Engineer: The target is a Gat family PTS system IIA component from Brevibacillus: MSFLEMVQTDHLFIFPDETRQDVILETMAKSLWRKGFVHESYVNAVKDREQHYPTGLELADVHVAIPHTDACHVKQQTIALGLVKQGTKFQCMADASRIISVKLIIMLAIEKSEAHLEMLEEIMTFIQDAPRLEALSQASTPVELLSVIQPVNSYNH

The starting antibody Fv is: VH: EVQLVQSGAEVKKPGASVKVSCKASGYTRTMLTMHWVRQAPGQGLEWIGGIIPMLNIGYYRRKFQGRVTMTADTSTSTVYMELSSLRSEDTAVYYCARPLDTFGIIGGIFDYWGQGTLVTVSS VL: DVQVTQSPSSLSASVGDRVTITCRSSQSLQYSDGDTYLSWYLHKPGKAPQLLIYDVSNRASGVPDRFSGSGSGTDFTLTISSLQPEDFATYYCLQQQAYPATFGQGTKVEIK

A model of the two together, with the target as the first chain:
């Protein structure tokens, strides 16, 4: 299943208020657990890994984080997408002493398989699209997020 | 077959910079990460840092922060490591290494290595 | 930074000997019930390093089964059950559990 297909059928989150990183990660990870994509152990593992190997990416305008953990915590490969309207603090991957304000969180549930490589390349390509990231940052609802990720085709019926 | 081919040996003076290249060839997907490791004479292996080529984002060991820059040209499957303000203790063999295809946040399992590039820093 | 220390720093052995090399980390490498990213490499002068063992105990593709790894927490071991002529080299452990990744200082295995 491609990145775009996973987003259409998977988890979209909007955090309109100031929210701490650990609360965001826990909320998104617990949703994946309850839906059967990850083991319960994923919830603490993804938070713990972020502390030891930060995933914050400082980009042109909208900064992104890609929290993930070991494949042993994953039952089925998927992603979750979270928009934090006020931004939240992440350590920068390139320099852990540097704190950045991240608005877009792409939580990864990655299996050890060849299939995850295609997903990661699509995510890297998606992250490079600064106009689309800016448009995502302006969304107020999951429906709006989806419309930016995949344009509506009115003739598909 | 995947191969990592590095640029040739370099002799530099203290205070100069060196730029070492590492070109990947063979039937492989776009590199997700590439890492650099060095070995000074009589010393062990030392991890320098890594790069995510698609984003041109390098992440470096703190002792190299400010002196090392890693870049990539994905059209030629080549990564570069530039080390500036060279000192005699930077004399080493520099290796590029490709991890197993893990997402490039941590040092991976280095299953492919370049042949090494000797950089000599002397007066 | 997490430091890893190998023991011994060198040893002399004969073909057919059992060789044991230890790697001790300055702090536990066991996080949150996850895998332990501790690997072992073989390195000969003039050649690139070669991966032997990853995730403590997994043998890399093409590595003979005389090589094995074990351990947990702070203490890890590489064992060569019957040393062969091509095994005379320097061996390194690498921890990748915590930033930055750090190598052990190496263990040189020499012919007696």
């Amino acid at each position: 299943m491609s990145f775009l297909e996973m987003v259409q059928t998977d988890h979209l989150f909007i955090f309109p208020d100031e929210t701490r990183q650990d609360v965001i990660l826990e909320t998104m990870a617990k949703s994946l657990w309850r839906k059967g994509f990850v083991h319960e152990s994923y919830v603490n593992a993804v938070k713990d890994r972020e502390q030891h190997y930060p995933t914050g990416l400082e980009l042109a305008d909208v900064h992104v984080a890609i929290p993930h953990t070991d494949a042993c915590h994953v039952k089925q490969q998927t992603i979750a997408l979270g928009l934090v309207k006020q931004g939240t603090k992440f350590q920068c991957m390139a320099d852990a002493s540097r704190i950045i304000s991240v608005k877009l969180i792409i939580m990864l549930a990655i299996e050890k398989s060849e299939a995850h490589l295609e997903m990661l390349e699509e995510i890297m390509t998606f992250i490079q699209d600064a106009p689309r990231l800016e448009a995502l940052s302006q969304a107020s609802t999951p429906v709006e997020l989806l419309s930016v990720i995949q344009p509506v085709n009115s003739y598909n019926h | 077959e995947v191969q990592l081919v590095q640029s040739g040996a370099e002799v530099k003076k203290p205070g100069a910079s060196v730029k070492v290249s590492c070109k990947a060839s063979g039937y492989t997907r776009t590199m997700l990460t590439m890492h650099w490791v060095r070995q000074a004479p009589g010393q062990g292996l030392e991890w320098i840092g890594g790069i995510i080529p698609m984003l041109n984002i390098g992440y470096y060991r703190r002792k190299f922060q400010g002196r090392v820059t890693m870049t990539a040209d994905t059209s030629t499957s080549t990564v570069y490591m530039e080390l500036s303000s060279l000192r005699s203790e930077d004399t080493a063999v520099y290796y590029c290494a490709r991890p197993l295809d893990t997402f490039g946040i941590i040092g991976g399992i280095f299953d492919y290595w370049g042949q090494g590039t000797l950089v000599t820093v002397s007066s | 930074d997490v430091q890893v220390t190998q023991s011994p720093s060198s040893l002399s052995a004969s073909v057919g000997d059992r060789v044991t090399i230890t790697c001790r980390s300055s702090q536990s490498l066991q996080y949150s019930d996850g895998d332990t990213y501790l690997s072992w490499y073989l390195h000969k002068p003039g050649k690139a390093p070669q991966l032997l063992i990853y995730d403590v105990s997994n043998r890399a593709s093409g590595v003979p089964d005389r090589f094995s790894g074990s351990g947990s927490g702070t203490d890890f071991t590489l064992t060569i059950s019957s040393l062969q002529p091509e095994d005379f080299a320097t061996y390194y452990c690498l921890q990748q559990q915590a930033y930055p990744a750090t190598f052990g200082q190496g263990t040189k295995v020499e012919i007696k």

Where do they meet?

Analyst: Numbering each chain sequentially, the heavy loops cover a hydrophobic patch including target Leu57, Met93, Leu120 and Met124. The light chain meets target His52, Tyr53, Asp70 and Lys112. Every structure and binding verdict here comes from computation, without measurement.

Engineer: The start is our reference. In it, heavy Gly58 in CDR-H2 grazes target Ala94, and light Ser32 in CDR-L1 grazes target His73. Is heavy Gly58→Met/light Ser32→His expected to increase affinity?

Analyst: No, a large decrease is expected. No reliable pose emerges, so contacts cannot explain it. Either larger side chain might crowd the interface.

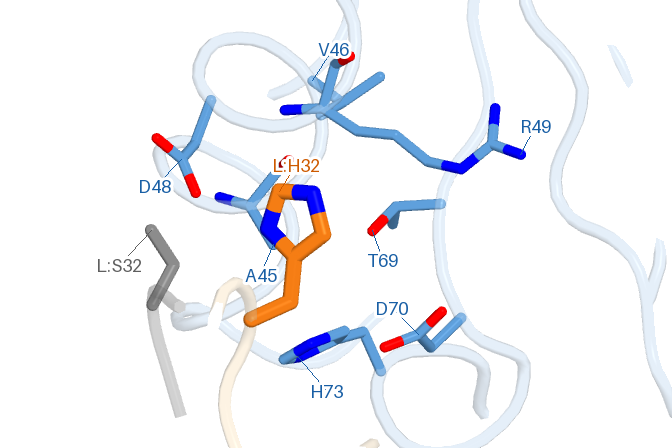
Light Ser32→His overlaid on the earlier pose near target Asp48, Asp70 and His73, with the old side chain gray, the new orange and target residues blue. The close-ups each come from a single predicted structure, whose polar contacts are dashed; the text follows the consensus of the predictions, so the two can differ.

Engineer: Heavy Leu55 in CDR-H2 rests against target Leu57, Met124 and Gln128. Following Leu55→Val, how does binding compare?

Analyst: It is predicted to be comparable, and the reference stays. Valine meets target Met124 and Ile127, suggesting that a shorter hydrophobic side chain also fits this patch.

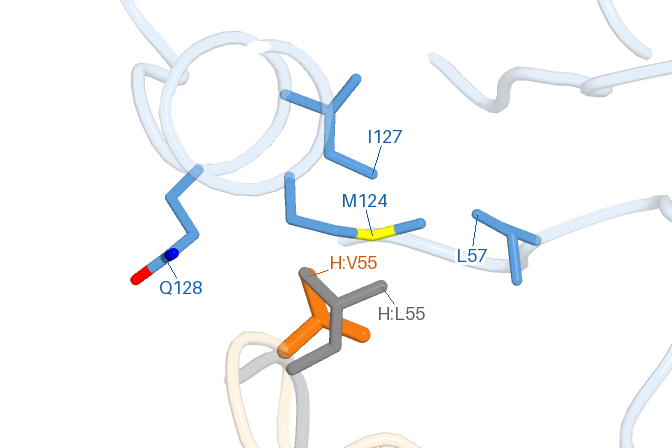
Heavy Leu55→Val with target Leu57, Met124, Ile127 and Gln128.

Engineer: Light Tyr99 in CDR-L3 lies against target Tyr53. Is Tyr99→His harmful or helpful?

Analyst: Helpful, by prediction, and this candidate becomes the reference. Histidine keeps that contact and adds a backbone-to-backbone hydrogen bond with target His52. The smaller ring may let the main chains approach.

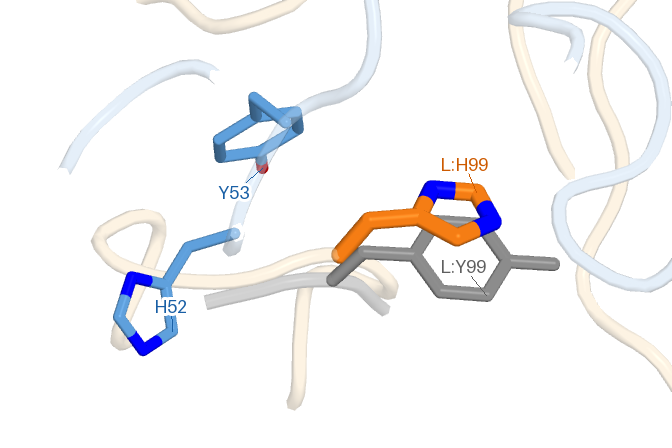
Light Tyr99→His with target His52 and Tyr53.

Engineer: Heavy Gly107 in CDR-H3 brushes target Tyr53, while light Gln97 in CDR-L3 brushes target His52 and Tyr53. Would heavy Gly107→Leu/light Gln97→Glu strengthen the grip?

Analyst: Yes, modelled binding strengthens, and both mutations join the reference. Leucine packs against target Tyr53, while glutamate lightly touches target Arg49, His52 and Tyr53. Heavy Thr102 gains a backbone hydrogen bond to target His116, and heavy Ile105 loses one to target His68. Burying the tyrosine or attracting the arginine could help, but neither mutation is isolated.

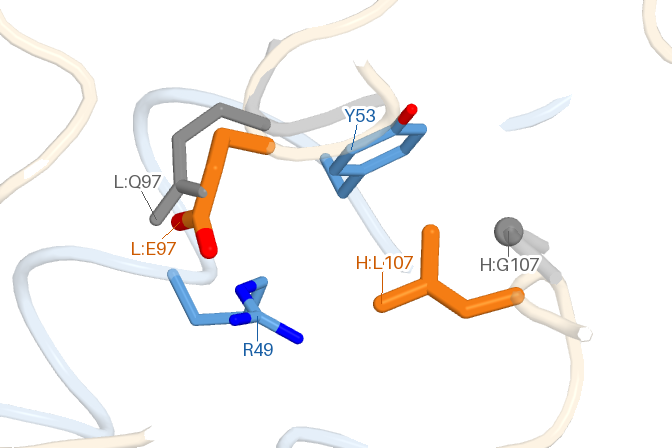
Light Gln97→Glu/heavy Gly107→Leu with target Arg49 and Tyr53.

Engineer: Light Gln30 in CDR-L1 has no lasting target contact, and light Ala98 in CDR-L3 sits against target His52. Can Gln30→Leu/Ala98→Gly be regarded as beneficial?

Analyst: No, it is predicted to be detrimental. Leucine also finds no steady partner. Glycine makes a backbone hydrogen bond to target Tyr53, but light Tyr31 leaves target His52, among other shifts. Lost packing around that histidine may be the cost.

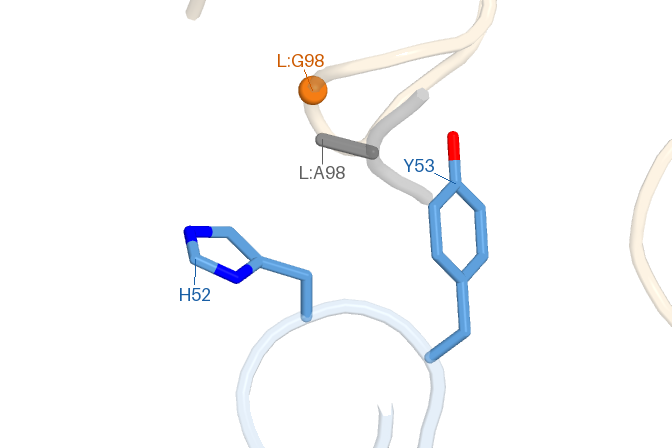
Light Ala98→Gly with target His52 and Tyr53.

Engineer: Heavy Leu55 now contacts target Met124, Ile127 and Gln128, and heavy Thr102 in CDR-H3 has its backbone bond to target His116. Should Leu55→Ile/Thr102→Leu raise affinity?

Analyst: No, a decrease is expected. Isoleucine meets target Leu57, Met124 and Gln128, while the new leucine has no stable contact. That casts suspicion on Thr102→Leu, though this pair cannot separate the effects.

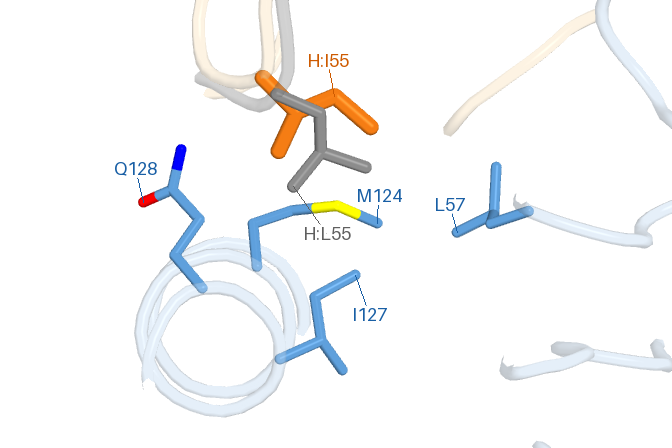
Heavy Leu55→Ile with target Leu57, Met124, Ile127 and Gln128.

Engineer: Following light Ala98→Gly alone, which removes the methyl group beside target His52, how does the candidate compare?

Analyst: It is predicted to bind worse than the reference. Glycine again bonds to target Tyr53, but target His52 loses both its packing with light Tyr31 and its backbone bond with light His99. Alanine probably steadies a loop that glycine leaves too flexible.

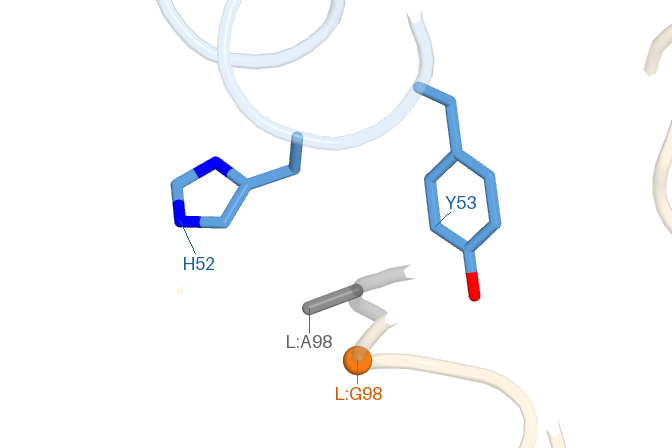
Light Ala98→Gly beside target His52 and Tyr53.

Engineer: Heavy Thr102 bonds to target His116, and light Gln30 lacks a steady partner. Is heavy Thr102→Leu/light Gln30→Leu harmful or helpful?

Analyst: Harmful, the predictions suggest. Heavy Leu102 loses the bond and only skims target Ser113 and Leu117, while light Leu30 stays unengaged. Both apparently add hydrophobic surface for little return, and either could be responsible.

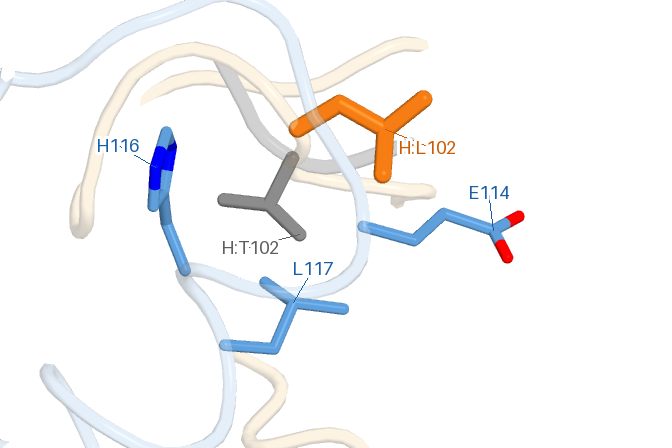
Heavy Thr102→Leu with target Glu114, His116 and Leu117.

Engineer: Would heavy Leu55→Ile alone tighten the grip where leucine meets target Met124, Ile127 and Gln128?

Analyst: No, computed binding stays roughly level, so leucine remains. Isoleucine keeps those contacts and adds target Leu57. This points to heavy Thr102→Leu as the liability in their earlier pairing. However, the bond to target His116 disappears here too, so its loss is an insufficient explanation.

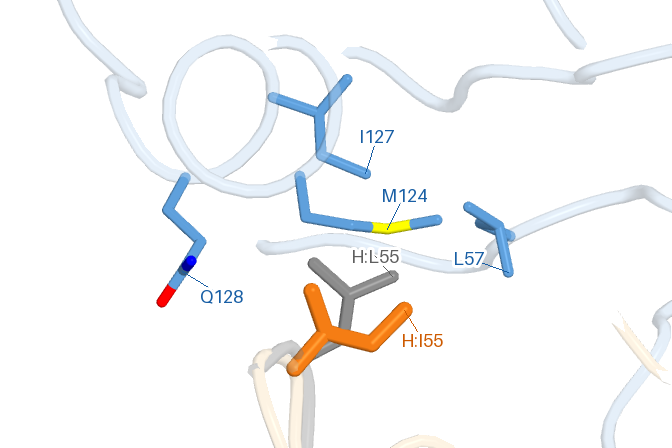
Heavy Leu55→Ile beside target Leu57, Met124, Ile127 and Gln128.

Engineer: Heavy Met54 in CDR-H2 lies along target Glu121 and Met124, with a backbone hydrogen bond to target Gln128. Can Met54→Gln be considered beneficial?

Analyst: No, it is modelled as detrimental. Glutamine keeps the contacts with target Met124 and Gln128 and hydrogen-bonds to target Thr125, but leaves target Glu121. The new bond may not repay the cost of stripping water from an amide.

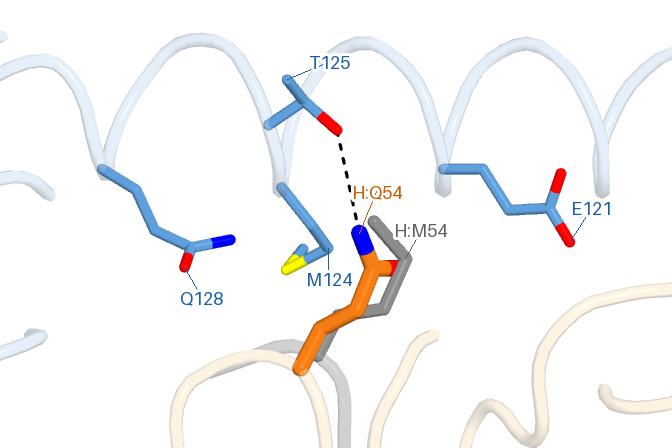
Heavy Met54→Gln with target Glu121, Met124, Thr125 and Gln128.

Engineer: Take that methionine again, with heavy Thr102 and its bond to target His116. Is heavy Met54→Lys/Thr102→Leu expected to increase affinity?

Analyst: No, a decrease is expected. Lysine makes the same contacts as glutamine, and leucine now packs against target Lys112, Ser113, His116 and Leu117. Lysine forms no salt bridge with target Glu121, so partly burying its charge may be costly, though either mutation could contribute.

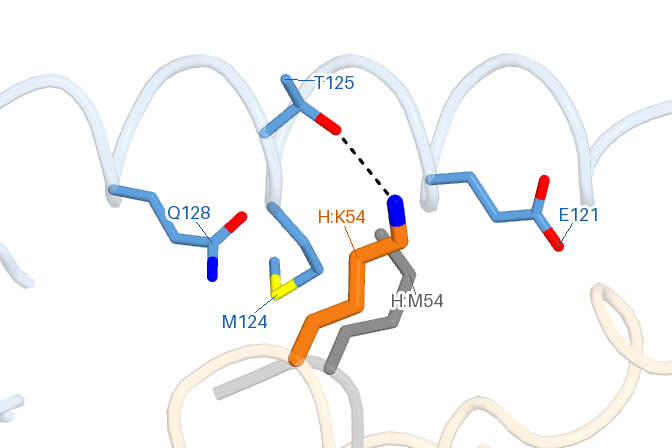
Heavy Met54→Lys with target Glu121, Met124, Thr125 and Gln128.

Engineer: Heavy Met54 covers target Glu121 and Met124, and heavy Leu107 covers target Tyr53. How does binding compare following Met54→Tyr/Leu107→Ile?

Analyst: It is predicted to be worse than the reference. Both replacements keep those partners, but the backbone bond to target Gln128 is lost. A rigid ring might displace the loop, or isoleucine's branching might fit less well.

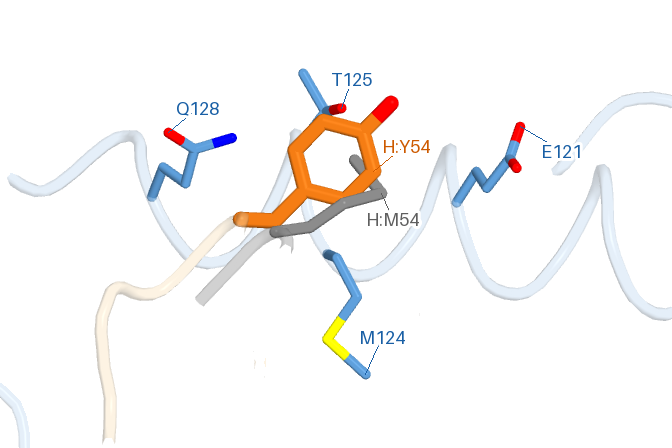
Heavy Met54→Tyr with target Glu121, Met124, Thr125 and Gln128.

Engineer: Heavy Gly58 just reaches target Ala94. Is Gly58→Ile harmful or helpful?

Analyst: Very harmful, by prediction. As with the methionine candidate, there is no dependable pose to inspect. Together they suggest that this position needs glycine's small size or backbone freedom.

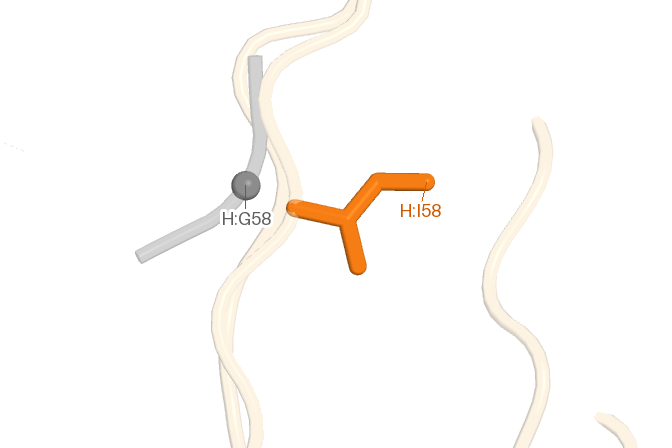
Heavy Gly58→Ile, with no target residue near enough to draw.

Engineer: Light Gln96 in CDR-L3 makes a backbone hydrogen bond to target Tyr53. Would Gln96→Leu strengthen the grip?

Analyst: No, the modelled grip weakens greatly. That bond survives, so the direct contact does not explain it. Among other rearrangements, light Ala98 leaves target His52 and heavy Ile105 leaves target Met124. Glutamine's polar side chain may support the neighbouring loops.

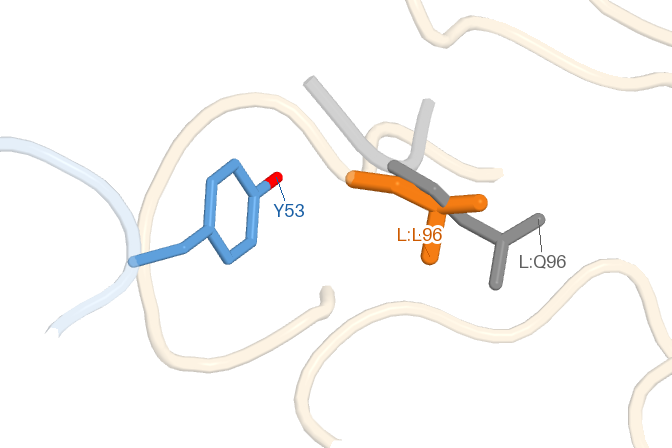
Light Gln96→Leu with target Tyr53.

Engineer: Heavy Ile57 in CDR-H2 presses against target Leu57. Can Ile57→Asn be regarded as beneficial?

Analyst: No, it is predicted to be strongly detrimental. Asparagine only grazes target Leu57 and Ala94, and light Ala98 loses target His52. A small polar side chain probably cannot replace isoleucine's hydrophobic packing.

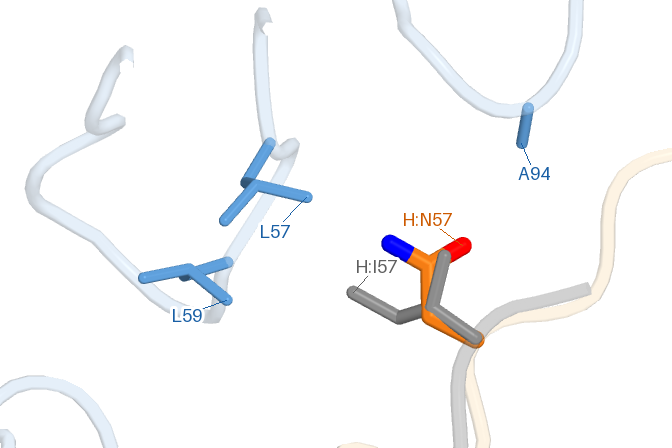
Heavy Ile57→Asn with target Leu57, Leu59 and Ala94.

Engineer: Which design is best overall?

Analyst: The one carrying heavy Gly107→Leu/light Gln97→Glu/light Tyr99→His. It is predicted to bind far better than the start, with moderate confidence in its interface: VH: EVQLVQSGAEVKKPGASVKVSCKASGYTRTMLTMHWVRQAPGQGLEWIGGIIPMLNIGYYRRKFQGRVTMTADTSTSTVYMELSSLRSEDTAVYYCARPLDTFGIILGIFDYWGQGTLVTVSS VL: DVQVTQSPSSLSASVGDRVTITCRSSQSLQYSDGDTYLSWYLHKPGKAPQLLIYDVSNRASGVPDRFSGSGSGTDFTLTISSLQPEDFATYYCLQQEAHPATFGQGTKVEIK

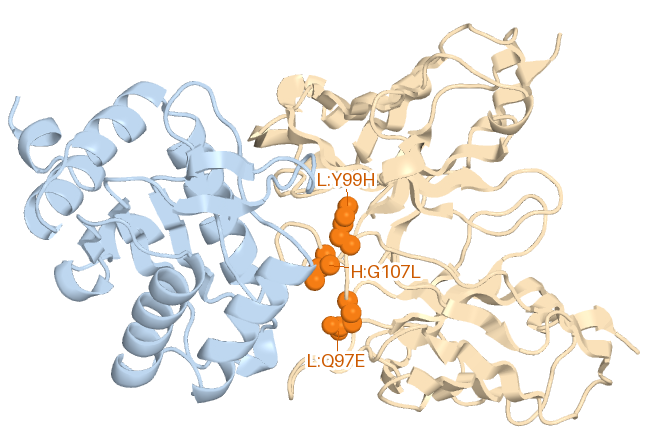
The whole final complex, with the target pale blue, the binder pale orange and side chains that differ from the start as orange spheres.

Engineer: What does this target want from a binder?

Analyst: The predictions favor hydrophobic CDR-H2 side chains: heavy Ile57 on target Leu57, and flexible heavy Met54 on target Glu121 and Met124. Heavy position 55 accepts leucine, valine or isoleucine. Around target His52 and Tyr53, they favor light Gln96, Ala98 and His99, plus heavy Leu107 paired with light Glu97.

The model also has heavy Ile105 on the hydrophobic patch, and salt bridges from heavy Arg29 to target Glu121 and from light Asp35 and Asp55 to target Lys112, though no candidate tests these.

The predictions disfavor bulk at heavy 58, polar replacements at heavy 54 or 57, glycine at light 98 and leucine at light 96. Leucine at heavy 102 also looks unfavorable, although it appears only in combinations.